Biochemist: A tryptophan stands out on a helix near the N-terminus of our target, a putative thioesterase domain-containing protein from Oceanospirillales.

The target sequence is MNHQQTAELFQGWLKDQIPLISHMGLGEPVYDGRSLVLTAALAPNVNDKGTGFGGSLATLATLCGWAIVTLYLREQGRDCDVMIRDSQLKYLAPVSDDFSAITVLPEQAELDSFMSYMETKGRGRLHLKVEIRQGDTLAMTLDGAYVAVDRG

The starting nanobody is QVQLVESGGGLVQAGGSLRLSCAASGATSSLFLMTWFRQAPGKEREFVAAVLWSSGSSTYLPSVKGRFTISRDNAKNTVYLQMSSLKPEDTAVYYCGGLEKYQFVLGDDYPYWGQGTQVTVSS

Predicted structure:
Amino acid sequence: MNHQQTAELFQGWLKDQIPLISHMGLGEPVYDGRSLVLTAALAPNVNDKGTGFGGSLATLATLCGWAIVTLYLREQGRDCDVMIRDSQLKYLAPVSDDFSAITVLPEQAELDSFMSYMETKGRGRLHLKVEIRQGDTLAMTLDGAYVAVDRG
Amino acid sequence: QVQLVESGGGLVQAGGSLRLSCAASGATSSLFLMTWFRQAPGKEREFVAAVLWSSGSSTYLPSVKGRFTISRDNAKNTVYLQMSSLKPEDTAVYYCGGLEKYQFVLGDDYPYWGQGTQVTVSS
Repeated sequence: MNHQQTAELFQGWLKDQIPLISHMGLGEPVYDGRSLVLTAALAPNVNDKGTGFGGSLATLATLCGWAIVTLYLREQGRDCDVMIRDSQLKYLAPVSDDFSAITVLPEQAELDSFMSYMETKGRGRLHLKVEIRQGDTLAMTLDGAYVAVDRG
Repeated sequence: QVQLVESGGGLVQAGGSLRLSCAASGATSSLFLMTWFRQAPGKEREFVAAVLWSSGSSTYLPSVKGRFTISRDNAKNTVYLQMSSLKPEDTAVYYCGGLEKYQFVLGDDYPYWGQGTQVTVSS
């Protein structure tokens, strides 16, 4: 399997494990081993004004950061629990069409430190920035602190 | 230990169909991911399709998408590969691989393999 096929399987697994996600109109993920894009349809995520519901944007952004950390670890042969500890959201513009969450893994030095903590302590922390976009328009940012813990 | 046994291979004409089976036995409750790989003579082993044991979610090699369908039957501990619209370039030995735990393997270093089944597609 390549990274894209892993992400496709993983998204299928998520829809089964977290039933709410199956209601968000998710499209095909894009994953190349460093960046992850998740997409969602506007229609199931509309607010009372016909734009994107802020809660759905936050959910997709949170999920995107969670998913890239989980994918990275599972491709390294680790079965971990990943959770968001802290997040800061900034709502910058509405979305009026289908939208995406986009995130990129940190630089290799930070990943190496994270993996060293995973190896020695069985847990690690990563800070990620996730963007919600409609095309080139930046609608929201999430700055998230994610924690990974080895399953025993 | 898990043991995997493939069956259903054979000789078929181009445009034909075959159904491969992979029967799992032993400690099968730990299986997470089941795969089909193939290897033609003088070529590297190639990923064909994968299915998650729990959900039935699947993914495919782009060149077989729409022609091949992977599925599983948890009650029979069996994975299937339904092959349709077969082409001469689908000629290979087909291998079933199994992976435990919630891990992904980007290569082919799987802990469990079958012995393979020959598929030959004549023009």

How do they meet?

Structural biologist: The nanobody's CDR2 lies along that helix, around target L9 and W13, while CDR3 spans from target M1 to R74 and G77. Numbering is sequential along each chain, not an antibody scheme. None of these binders has been made or assayed; structures and outcomes alike are computed.

Biochemist: Each round mutates the running best, initially the starting nanobody. What do L33A and L106Y do?

Structural biologist: Predicted binding is reduced. Alanine gives up L33's contact with target M1. Y106 still lies against target N2 and H3 but loses E75, and the backbone hydrogen bond with M1 passes to binder G107. Either mutation could be responsible.

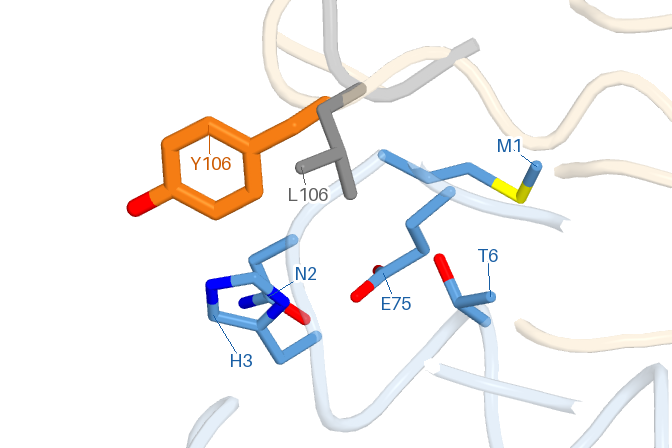
L106Y beside target M1, N2, H3 and E75, with the old side chain gray, the new one orange and target residues blue. Dashes in these pictures mark polar contacts in a single prediction; the text follows the consensus of the predictions, so the two can differ.

Biochemist: What about Y102W in CDR3?

Structural biologist: Predicted binding is essentially unchanged, so tyrosine stays. The larger ring keeps target W13 and R74 and trades D79 for L9 and F10. Lost backbone hydrogen bonds, from binder 102 to R74 and binder L106 to M1, may offset the added hydrophobic contact.

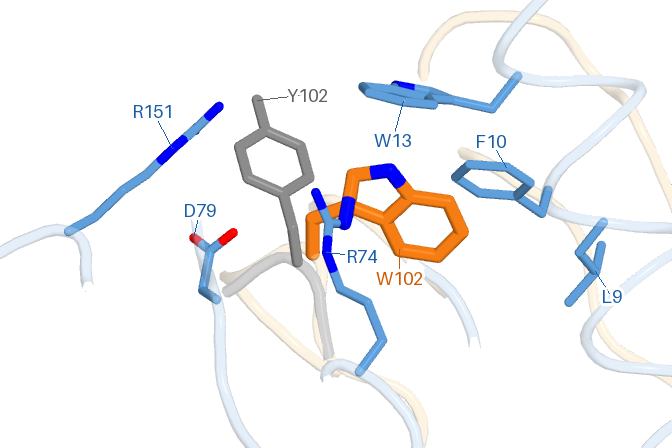
Y102W among target L9, F10, W13, R74 and D79.

Biochemist: And Y102D with Q103N?

Structural biologist: The pair is expected to hurt. Aspartate forms a salt bridge with target R151, but leaves W13 and sits near the likewise negative D79. The shorter N103 loses the hydrogen bond to target G77, and binder F104 and L106 lose their backbone bonds. The salt bridge apparently cannot compensate.

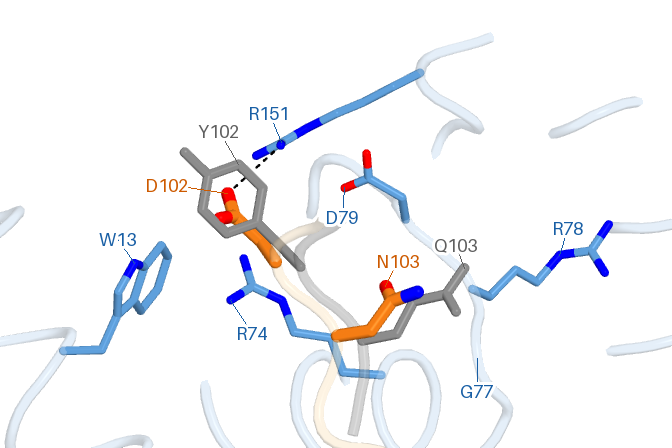
Y102D and Q103N near target W13, R74, G77, D79 and R151.

Biochemist: How do F32Y and F104H fare?

Structural biologist: They score below the running best. Binder F104 nestles among target T6, L9, F10 and R74, whereas the smaller, more polar histidine only grazes E75. In CDR1, Y32 loses phenylalanine's contact with target W13. Lost hydrophobic packing at either position could explain it.

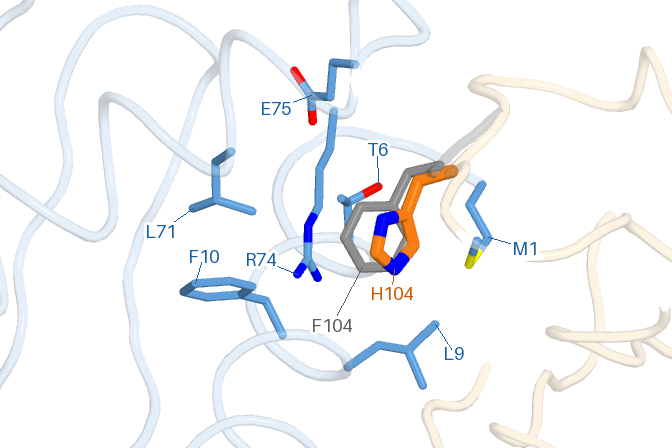
F104H among target T6, L9, F10, R74 and E75.

Biochemist: In CDR2, what does S57D do?

Structural biologist: It brings a large predicted loss. Serine rests against target G12, where the absent side chain exposes the helix backbone, plausibly a poor place to bury a charge. That remains an inference, since the variant cannot be placed reliably.

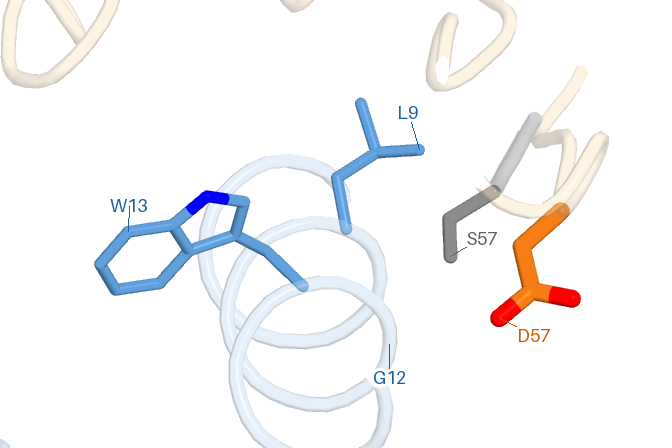
S57D near target L9, G12 and W13.

Biochemist: And S57T together with V105I?

Structural biologist: Predicted binding is improved, and both enter the running best. Threonine keeps target G12 and adds L9, perhaps through its extra methyl group. Binder Y102 also gains target R151. I105, like valine, only brushes target M1, so the contacts point toward threonine, though neither mutation is isolated.

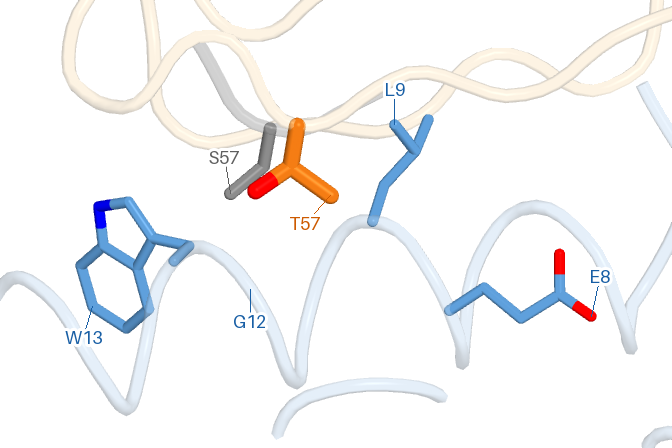
S57T beside target E8, L9, G12 and W13.

Biochemist: What comes of T59N and F104Y?

Structural biologist: They are computed to be strongly unfavorable, leaving no dependable binding geometry. Binder T59 ordinarily touches target Q5 and L9 and hydrogen-bonds to E8. Asparagine might disrupt that, or tyrosine's hydroxyl might fit poorly beside target L9 and F10.

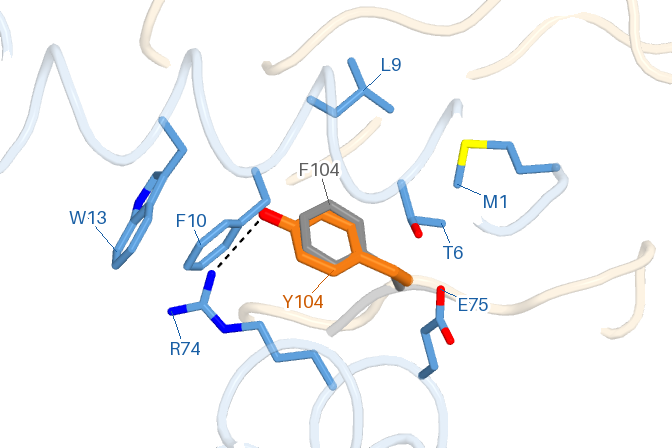
F104Y among target T6, L9, F10 and R74.

Biochemist: What about L52F alone?

Structural biologist: Predicted binding is sharply reduced. This CDR2 leucine fits against target L9 and W13, and a rigid ring may be too bulky there. The variant's placement is too uncertain to give new contacts.

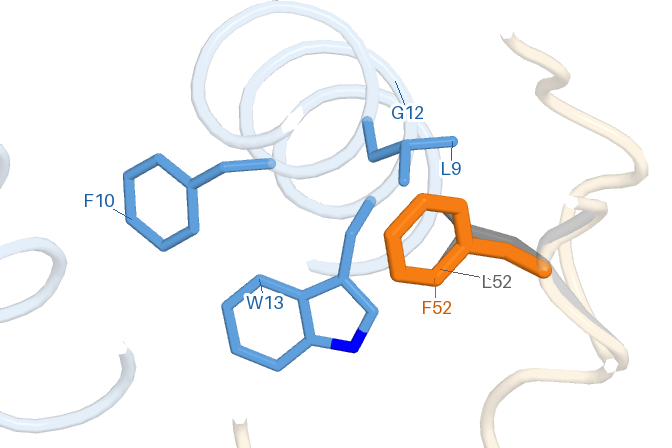
L52F laid onto the earlier design's pose, near target L9 and W13.

Biochemist: And Y102F?

Structural biologist: That is a predicted gain, and it joins the running best. Without its hydroxyl, the ring leaves target D79 and R151, keeps W13 and R74, and reaches F10, while its backbone hydrogen-bonds to R74. Binder F104 picks up target L71, although binder L33 loses M1. A nonpolar ring seems better suited to these aromatic neighbors.

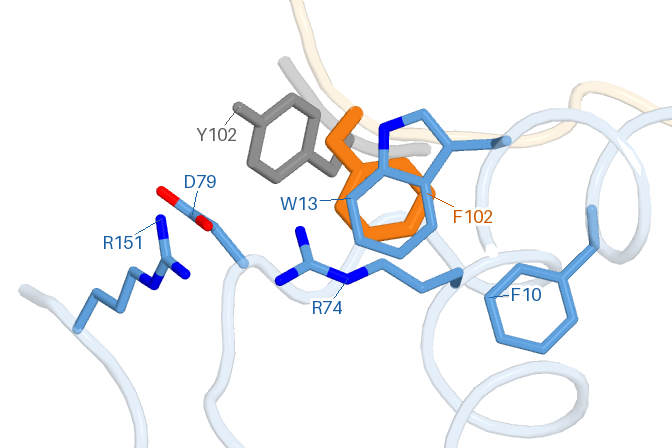
Y102F among target F10, W13, R74, D79 and R151.

Biochemist: What happens with two leucines, F32L and F102L?

Structural biologist: They score far below the running best. L102 retains only target W13, L32 loses an already faint contact, and binder L106 loses target E75 and its backbone bond with M1. Leucine at 102 probably cannot span the surface a ring covers, but F32L may contribute.

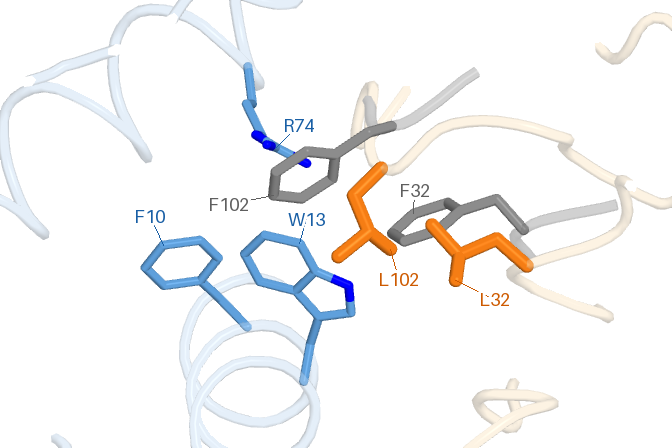
F102L and F32L near target F10, W13 and R74.

Biochemist: How about F32W with L106T?

Structural biologist: They are expected to hurt badly. The shorter, polar T106 loses the backbone bond with target M1 and merely skims H3 and E75. W32 grazes target R74 instead of W13. Binder F102 and F104 also lose target F10 and L71 respectively, suggesting a wider disturbance of CDR3.

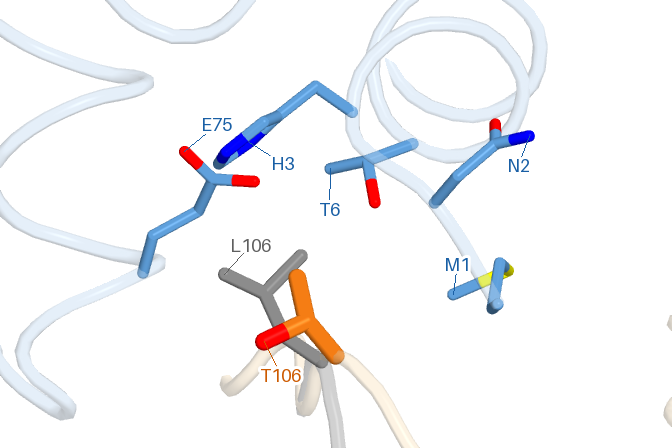
L106T beside target M1, N2, H3 and E75.

Biochemist: And K101R with the reversion F102Y?

Structural biologist: The result is a predicted loss. Binder K101's hydrogen bond to the target G77 backbone gives way to an arginine near the similarly positive target R151. Y102 exchanges target F10, W13 and R74 for D79. That fits the earlier preference for phenylalanine, with charge repulsion possibly adding to the cost.

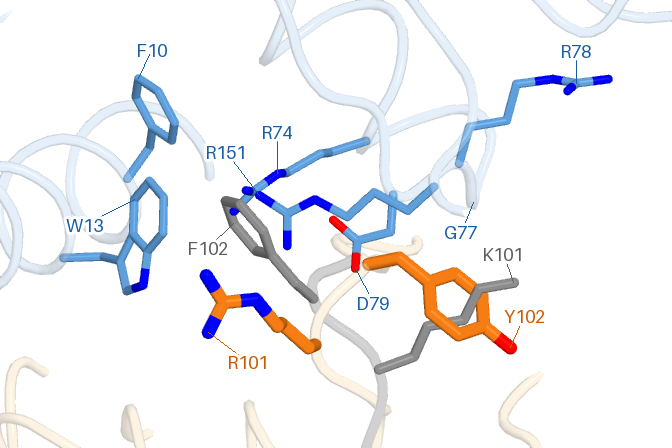
F102Y and K101R near target F10, W13, G77, D79 and R151.

Biochemist: What do F104H and Y110R give?

Structural biologist: Predicted binding is greatly reduced, and no trustworthy complex emerges. Binder Y110 hardly reaches target M1, while binder F104 is surrounded by target residues including L9, F10 and L71. Histidine is therefore the likelier cause, though again it has a partner mutation.

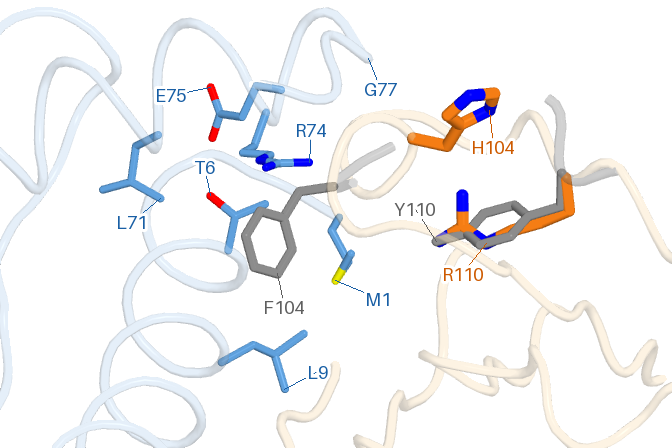
F104H and Y110R laid onto the earlier design's pose, near target M1, L9, L71 and R74.

Biochemist: And S55A with L106F?

Structural biologist: They score about level with the running best, and neither is kept. Alanine touches target D16 as serine does. F106 preserves leucine's contacts and adds target T6, perhaps balanced by binder F47 losing target Q5 and binder F104 losing target L71.

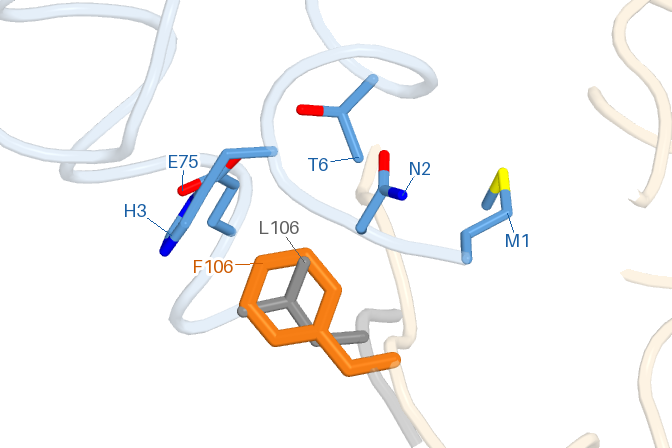
L106F beside target M1, N2, H3, T6 and E75.

Biochemist: What about M34T in CDR1 and E100D in CDR3?

Structural biologist: The pair is computed to be favorable, and both are carried forward. Neither position steadily touches the target before or after, and binder F104 actually loses target E75. The contacts do not explain this gain.

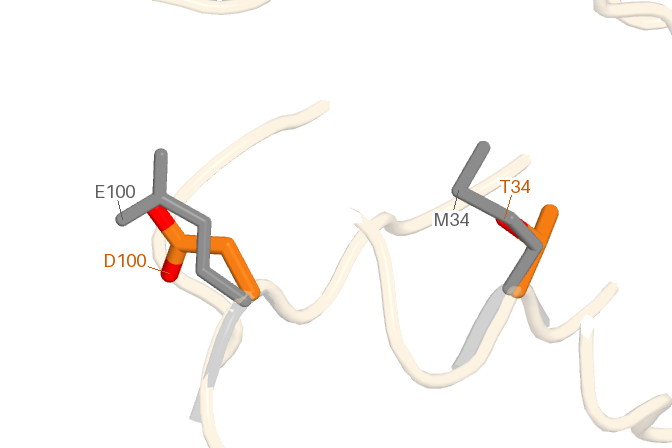
M34T and E100D, with no target residue close enough to draw.

Biochemist: How does S58T compare?

Structural biologist: Predicted binding stays about the same, so serine remains. Either side chain at this CDR2 position only brushes target L9, presumably leaving an extra methyl little to do.

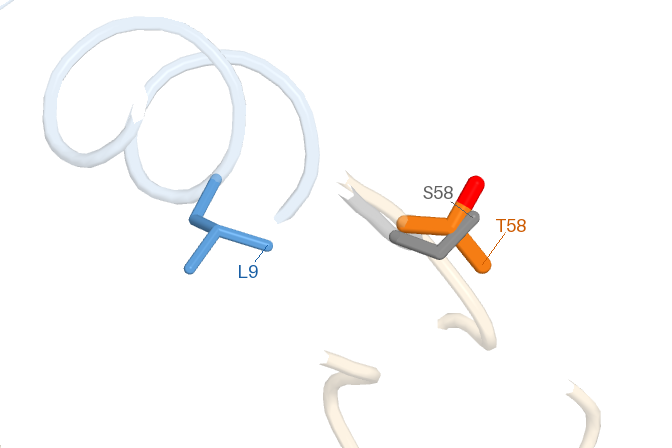
S58T near target L9.

Biochemist: And I105F?

Structural biologist: It scores far below the running best. Isoleucine scarcely meets target M1, whereas phenylalanine settles against G77. Binder Q103 gains a hydrogen bond to that glycine and binder L106 gains target H3, but binder F104 loses its packing against target L71 and R74. The ring may rearrange CDR3 at F104's expense.

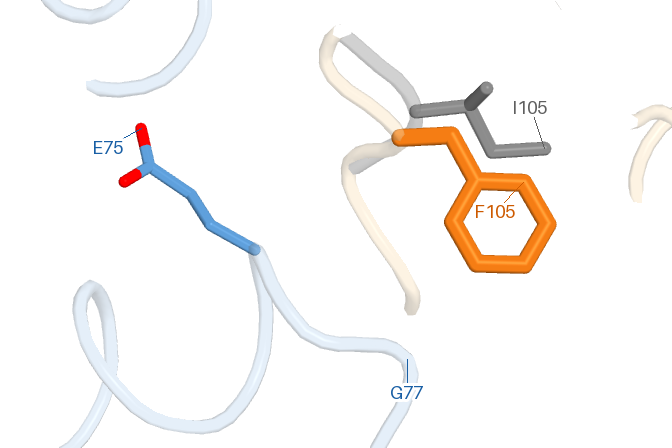
I105F near target E75 and G77.

Biochemist: What do L33G and F104W do?

Structural biologist: They produce a large predicted loss. Glycine removes L33's contact with target L9. W104 keeps L9 and reaches target W13, but abandons T6, F10, L71 and R74, while binder S55, Q103 and L106 also lose interactions. Tryptophan may be too large here, and glycine may loosen CDR1.

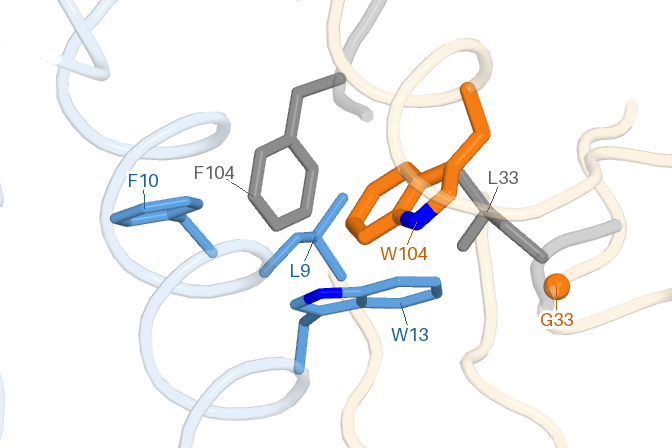
F104W and L33G near target L9, F10 and W13, with the old binder laid onto the new pose.

Biochemist: Which design comes out best overall?

Structural biologist: The one carrying M34T, S57T, E100D, Y102F and V105I. Its predicted binding is much improved over the start, and its interface is confidently modelled.

Its sequence is QVQLVESGGGLVQAGGSLRLSCAASGATSSLFLTTWFRQAPGKEREFVAAVLWSSGTSTYLPSVKGRFTISRDNAKNTVYLQMSSLKPEDTAVYYCGGLDKFQFILGDDYPYWGQGTQVTVSS

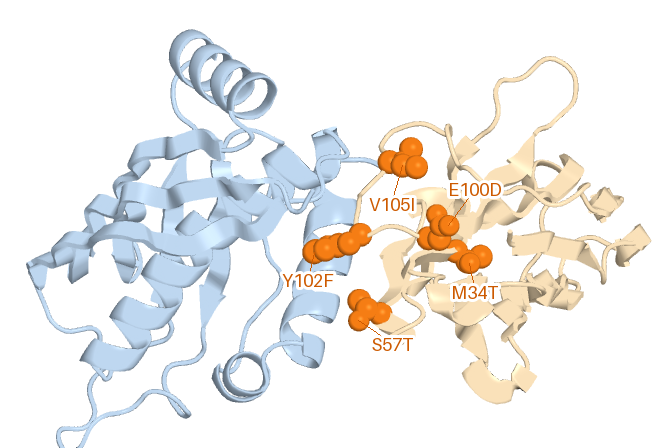
The whole final complex, target pale blue and binder pale orange, with side chains that differ from the start as orange spheres.

Biochemist: So what does this target want from a binder?

Structural biologist: The predictions favor phenylalanines at binder 102 and 104, together covering target L9, F10, W13 and L71 and bonding through their backbones to R74. Tryptophan roughly matches tyrosine at 102, but every replacement at 104 accompanies a loss, always alongside another mutation. Binder 106 appears to suit leucine or phenylalanine, with its backbone bonded to target M1.

In CDR2, they favor leucine at 52 and a small neutral residue at 57, with T59 retained against target E8. T34 and D100 are favored as a pair, for unclear reasons. They argue against aspartate at 57, phenylalanine at 52 or 105 and, less certainly, nonaromatic residues at 102. New contacts are not expected to help when they displace the central hydrophobic packing.